# Substitutions in a nanobody against translation initiation factor IF-2 subunit beta

The starting design is a nanobody modelled against helices and loops of translation initiation factor IF-2 subunit beta from Thermoprotei. Every structure and binding effect here is inferred by computation, and none is observed.

Target: MGDKDIFDYNVLLERLYESLPKKRVTETIEIPTLNIAHIGLQTQIRNFKEICDIIRREPRICMRFFLKELAARGTIDDSGIFTIYSRVSAQTLNALFRRFLMTYVRCSTCGSLHTVLIRQGKVWVIKCLACGAESPVKPI

Starting design: DVQLVESGGGLVQPGGSLRLSCAASESITNSYTMAWYRQGPGEQRELVAVIQPFDLTNYADSVKGRFTISRDNAKNMVYLLMSNLRPEDTAVYYCNRQGRSPWGQGTQVTVSS

Numbering is sequential along each chain, without an antibody scheme. In the binder's CDR1, Ser31 hydrogen-bonds to the backbone of target Ile31. In CDR2, Phe54 lies against target Ile31, Leu34, Phe97, Arg98 and Leu101, with the binder's Leu56 alongside. In CDR3, Arg97 forms a salt bridge with target Glu30.

Each design makes substitutions in the incumbent, the best binder so far, and replaces it only by scoring above it.

## Design 1: glutamine in place of Asn30, phenylalanine in place of Pro53

What do larger side chains do here?

Result: Predicted affinity falls steeply, and no reliable pose emerges. Asn30 only grazes the target, whereas Pro53 rests on target Ile31. Phenylalanine may crowd that spot, though neither substitution is tested alone.

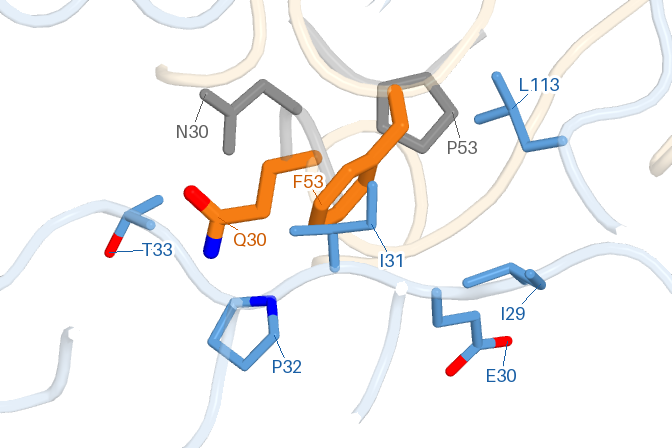
Binder Phe53 and Gln30 overlaid on the incumbent's pose near target Ile31, with old side chains gray, new ones orange and target residues blue. Each close-up shows one of several predicted models, with close polar atoms joined by dashes; the text counts only contacts that most of the models share.

## Design 2: glutamate in place of Ser31, arginine in place of Tyr32, glycine in place of Thr33, asparagine in place of Asp55

How does redistributing charge affect the complex?

Result: The design scores far below the incumbent and has no dependable pose. The original CDR1 residues touch target Ile31, Glu30 and Thr28, and Asp55's backbone bonds to target Arg98. Any of these contacts could be disturbed.

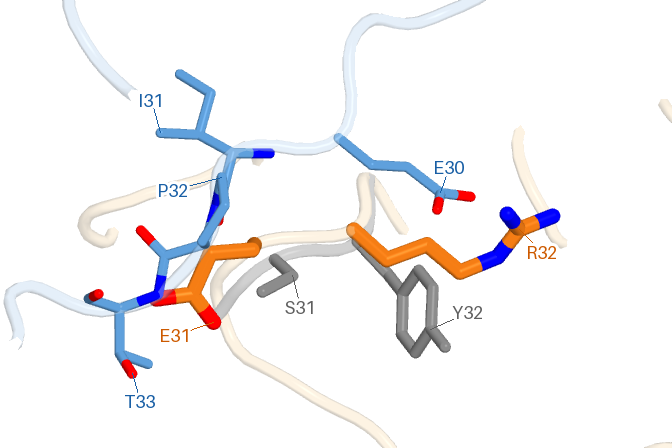
Binder Glu31 and Arg32 overlaid near target Glu30 and Ile31.

## Design 3: isoleucine in place of Thr33, leucine in place of Phe54, aspartate in place of Thr57, valine in place of Arg100

What follows from changing all three loops?

Result: The set is predicted to impair binding severely, leaving the binder's placement uncertain. Leucine may fill Phe54's largely hydrophobic site less completely, but the other substitutions could contribute.

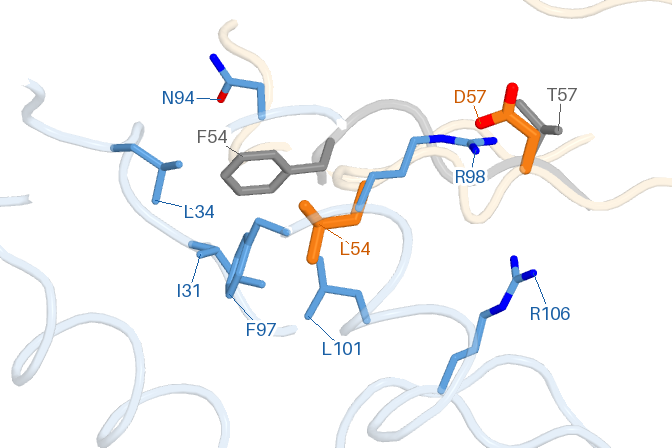
Binder Leu54 and Asp57 overlaid near target Phe97 and Arg106.

## Design 4: glycine in place of Ser31, histidine in place of Tyr32, tyrosine in place of Phe54, isoleucine in place of Leu56

How do these mostly conservative exchanges fare?

Result: They are predicted to improve binding, and this design becomes the incumbent. Gly31 keeps the backbone-to-backbone bond with target Ile31, and His32 still meets target Glu30. Tyr54 stays against target Phe97, Arg98 and Leu101, trading contact with target Ile31 and Leu34 for a hydrogen bond to target Asn94.

Ile56 exchanges target Arg98 for Leu113, a suitably nonpolar partner. Binder Thr33 gains a bond to the backbone of target Ile29, while binder Thr57 loses one to target Arg106. No single substitution can take the credit.

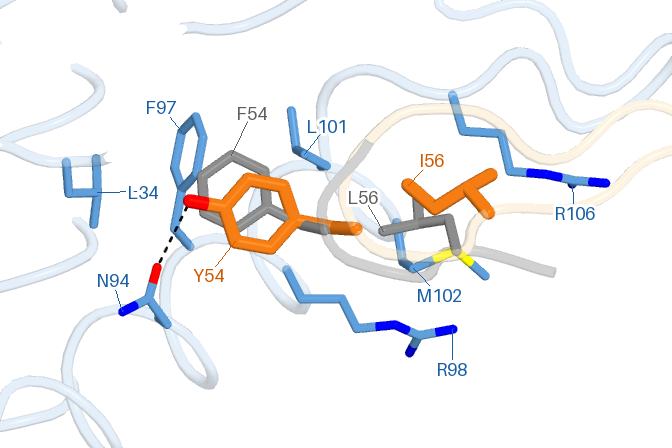
Binder Tyr54 and Ile56 with target Asn94, Phe97, Leu101 and Met102.

## Design 5: methionine in place of Gly31, phenylalanine in place of Pro53, glutamate in place of Tyr54, tyrosine in place of Gln98

What happens when aromatic rings are redistributed?

Result: Predicted affinity drops sharply, with no trustworthy pose. Glutamate plausibly suits target Phe97 and Leu101 less well than Tyr54 does, and added bulk could crowd target Ile31.

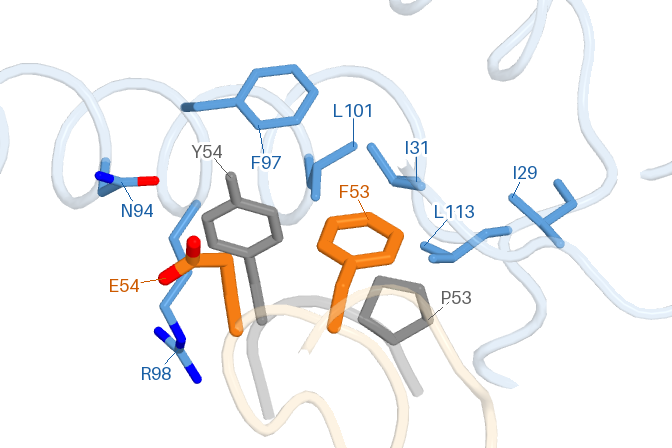
Binder Glu54 and Phe53 overlaid near target Ile31, Phe97 and Leu101.

## Design 6: arginine in place of Gly99

Does an added CDR3 charge matter?

Result: This design scores below the incumbent. Neither residue contacts the target steadily, and the pose shifts. Direct contacts do not explain the loss.

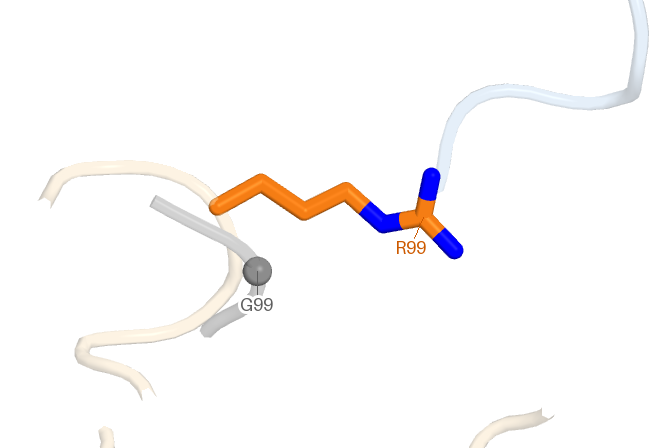
Arginine in place of the binder's Gly99, with no target residue near enough to draw.

## Design 7: serine in place of Thr33, aspartate in place of Tyr54

How do smaller polar residues compare?

Result: They are predicted to destabilize the complex greatly, and the pose is unresolved. Serine could in principle preserve Thr33's bonds to target Ile29 and Glu30, so the missing Tyr54 ring is the likelier cause.

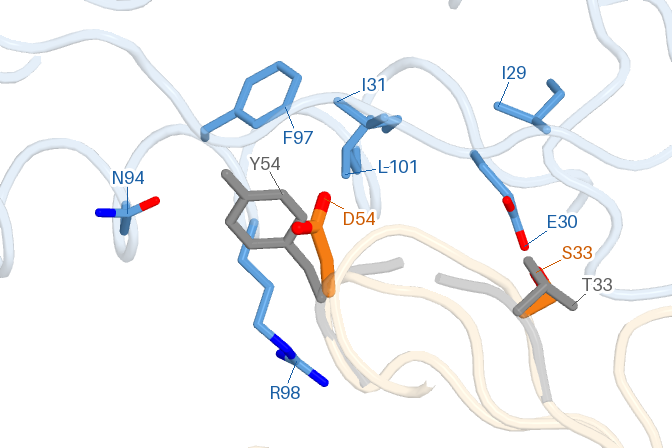
Binder Asp54 and Ser33 overlaid near target Ile29 and Phe97.

## Design 8: alanine in place of Gly31, isoleucine in place of Tyr54, glutamate in place of Ile56, tyrosine in place of Arg97

What comes of altering both shape and charge?

Result: The design falls far below the incumbent and cannot be placed reliably. It removes Tyr54's ring and the salt bridge to target Glu30, and puts charge where Ile56 meets target Leu101 and Met102. Each could be costly.

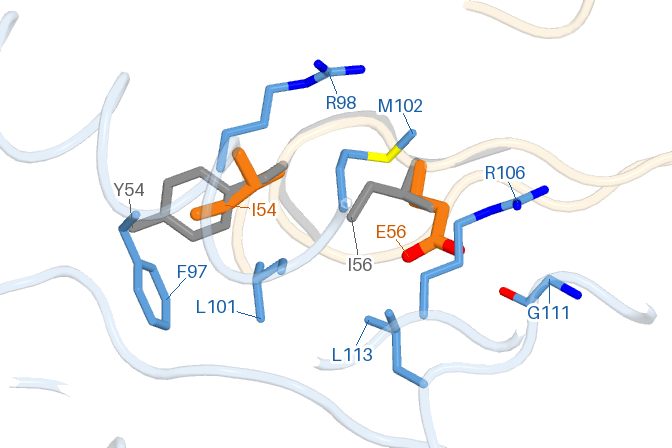
Binder Ile54 and Glu56 overlaid near target Phe97, Leu101 and Met102.

## Design 9: leucine in place of Gln52

Does this position prefer an amide or a hydrocarbon?

Result: Predicted affinity rises, and Leu52 joins the incumbent. Leucine gives up glutamine's bond to the backbone of target Gly111, keeps contact with target Leu113 and reaches target Glu27. Binder Pro53 leaves target Leu113 for Ile29 and Glu30, while binder Tyr54 regains target Ile31 and loses its bond to target Asn94. Better packing seems to outweigh the lost bonds.

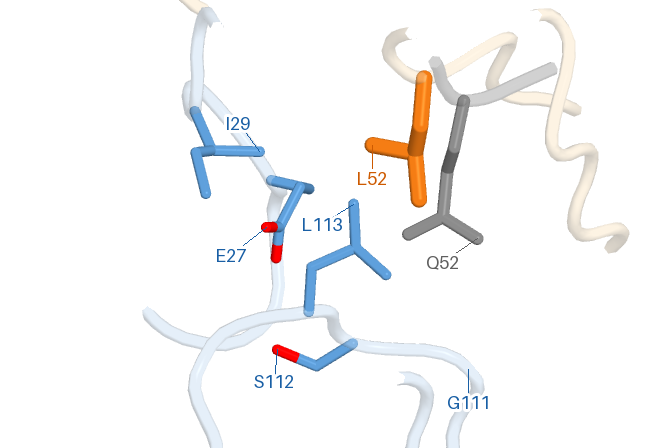
Binder Leu52 with target Glu27, Gly111 and Leu113.

## Design 10: proline in place of Gly31, tryptophan in place of Tyr54

What do a stiffer backbone and a larger ring bring?

Result: The pair is predicted to impair binding heavily, and no credible pose remains. Proline lacks the backbone NH that Gly31 may use with target Ile31. Tryptophan lacks the hydroxyl of Tyr54, which now bonds to the backbone of target Pro32 and Leu34. Either could be responsible.

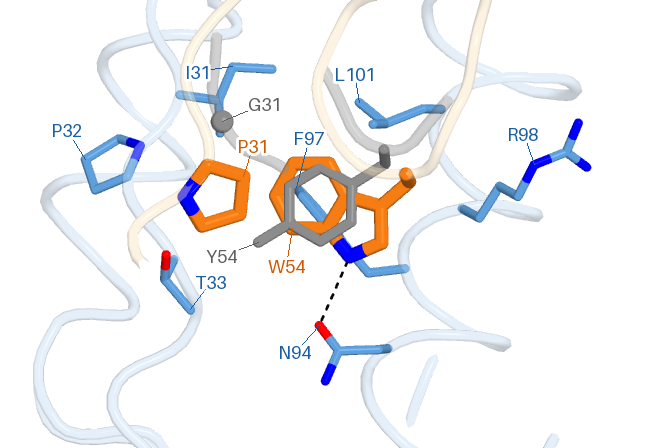
Binder Trp54 and Pro31 with target Ile31, Pro32 and Phe97.

## Design 11: glycine in place of Arg97

What is the effect of removing this side chain?

Result: Predicted affinity falls. The salt bridge to target Glu30 disappears, and a new contact there from binder Gln98 apparently cannot compensate.

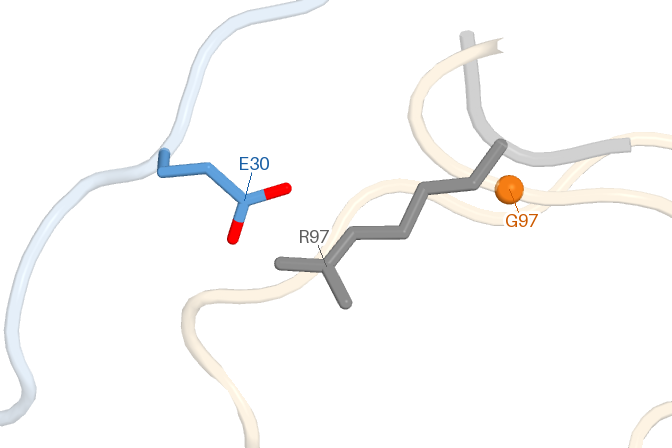
Glycine in place of the binder's Arg97, beside target Glu30.

## Design 12: serine in place of Gly31, alanine in place of Leu52, aspartate in place of both Tyr54 and Asn58

How does a leaner, more acidic CDR2 fare?

Result: It scores far below the incumbent, without a settled pose. Losing the packing of Leu52 and Tyr54 is a plausible cause. Asn58's hydrogen bonds to target Arg106 and Gly111 may also be affected.

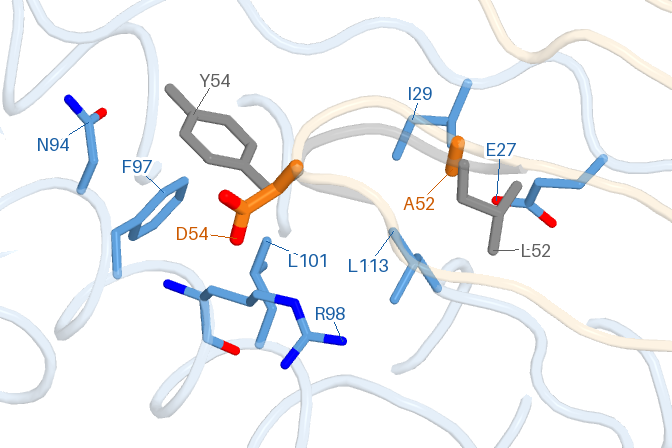
Binder Asp54 and Ala52 overlaid near target Phe97 and Leu113.

## Design 13: serine in place of His32

Does this position need a ring?

Result: Predicted affinity is about level, and the incumbent keeps His32. Serine only brushes target Glu30, where histidine rests against it, and binder Tyr54 loses its bond to target Pro32. Neither contact appears decisive.

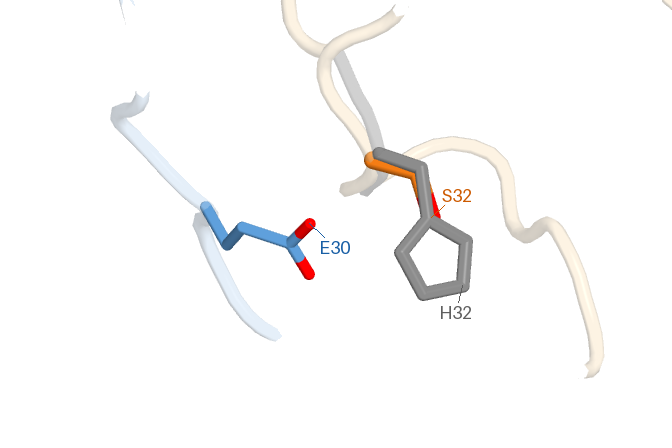
Binder Ser32 beside target Glu30.

## Design 14: asparagine in place of Thr33, glutamine in place of Leu52, aspartate in place of Asn58, threonine in place of Arg97

What does a different set of polar groups do?

Result: It is predicted to destabilize the complex markedly. In a shifted pose, Asp58 forms salt bridges with target Lys23 and Arg106, Gln52 bonds to target Arg106 and Gly111, and Asn33 bonds to target Glu27 instead of Ile29. These gains seemingly cannot offset the lost salt bridge to target Glu30 and the rearranged CDR2 packing.

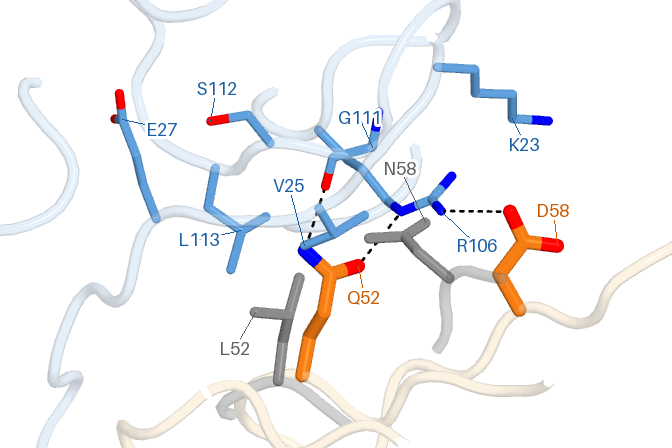
Binder Gln52 and Asp58 with target Lys23, Arg106 and Gly111.

## Design 15: valine in place of Leu52

How does a shorter hydrocarbon compare?

Result: Predicted affinity plunges, and the pose becomes uncertain. Valine may fail to reach target Glu27 and Leu113, or its branching near the backbone may distort the loop. Glutamine and leucine, both longer, each reach target Leu113.

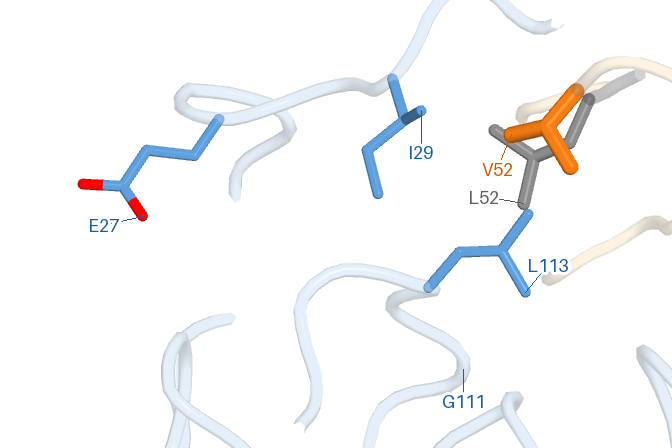
Binder Val52 with target Glu27 and Leu113.

## Design 16: histidine in place of Gly31, phenylalanine in place of Thr33, glutamine in place of Tyr54, tyrosine in place of Asn58

What happens when rings occupy these smaller residues' positions?

Result: The design scores far below the incumbent, with no convincing placement. All four original residues hydrogen-bond to the target's backbone, so added bulk may obstruct that close approach. Tyr54's ring is also gone.

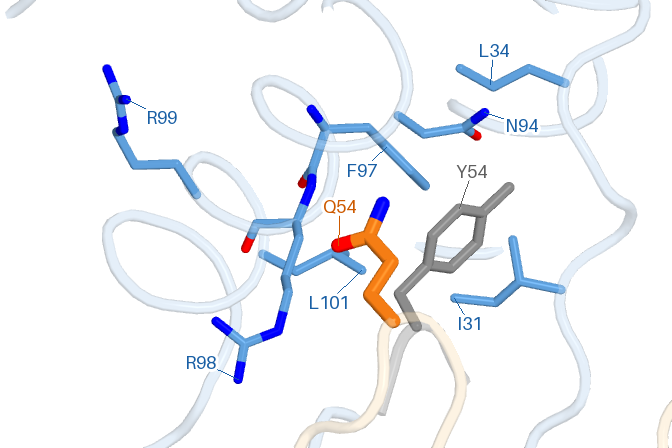
Binder Gln54 overlaid near target Leu34, Phe97 and Leu101.

## Design 17: glycine in place of Gln98, arginine in place of Gly99

How does arginine fare here with a glycine beside it?

Result: The pair is predicted to stabilize the complex and enters the incumbent. Binder position 98 only skims the target before and after, but Arg99 now forms a salt bridge with target Glu27, despite lying against the like-charged target Arg24. Binder Thr33 and Tyr37 also gain contacts with target Glu27.

The same arginine scores below its incumbent in design 6. Gly98 may let the loop position it, although Leu52 has also arrived since then.

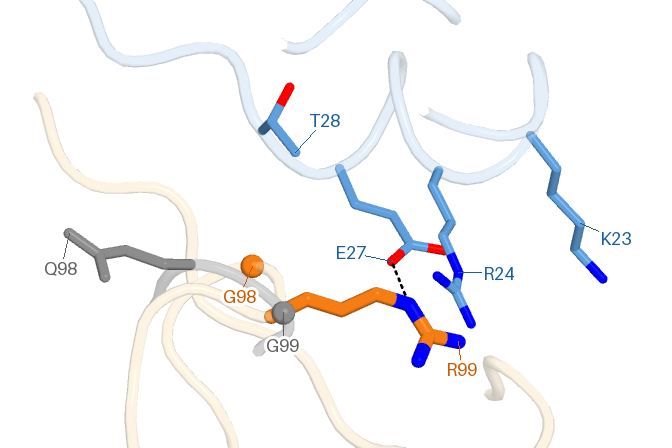
Binder Arg99 and Gly98 with target Arg24 and Glu27.

## Design 18: lysine in place of Arg97, aspartate in place of Ser101

What do a different base and an added acid do?

Result: They are predicted to impair binding. Lys97 keeps the salt bridge to target Glu30, and position 101 still has no steady contact. However, binder Thr33, Arg99 and Arg100 lose contacts with target Glu30, Arg24 and Thr28, respectively, suggesting an indirect effect of either substitution.

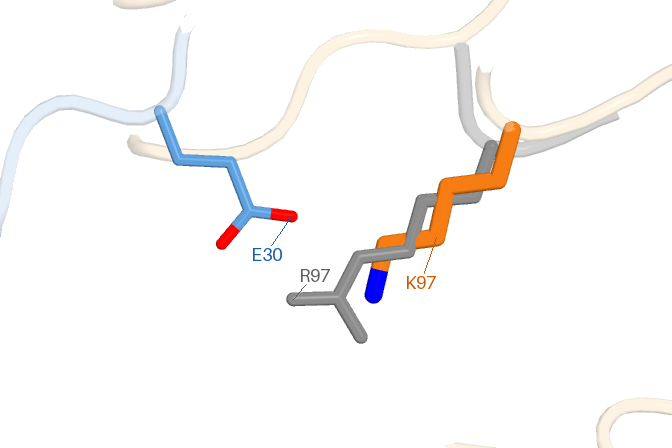
Binder Lys97 beside target Glu30.

## The final design and what the target wants

Design 17 is the overall best, scoring far above the start with a confidently predicted interface. It carries forward Gly31, His32, Leu52, Tyr54, Ile56, Gly98 and Arg99.

Final design: DVQLVESGGGLVQPGGSLRLSCAASESITNGHTMAWYRQGPGEQRELVAVILPYDITNYADSVKGRFTISRDNAKNMVYLLMSNLRPEDTAVYYCNRGRRSPWGQGTQVTVSS

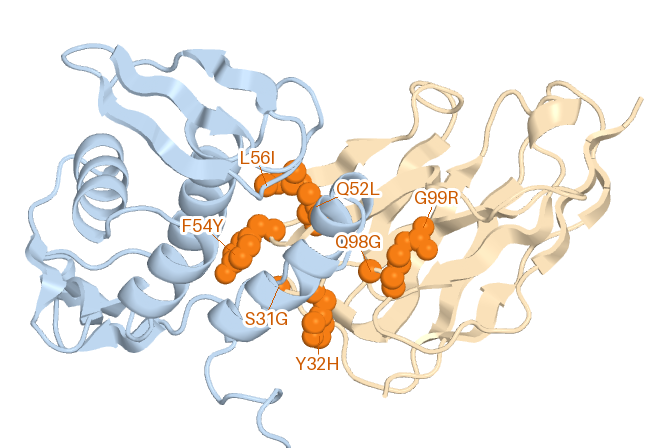
The final complex, with the target pale blue, the binder pale orange and side chains that differ from the start as orange spheres.

The predictions favor a hydrophobic CDR2: Tyr54 against target Ile31, Leu34, Phe97 and Leu101, Leu52 on target Leu113, and Ile56 on target Leu101 and Met102. Binder Pro53 adds packing, and compact Gly31, Thr33 and Asn58 hydrogen-bond to the target's backbone. Binder position 32 tolerates serine.

In CDR3, they favor Arg97 paired with target Glu30 and Arg99, beside Gly98, paired with target Glu27.

They disfavor shortening Leu52 or removing Arg97's charge. Every design with anything but phenylalanine or tyrosine at position 54 scores far below its incumbent, as does every design with phenylalanine at 53, though these substitutions always come with others.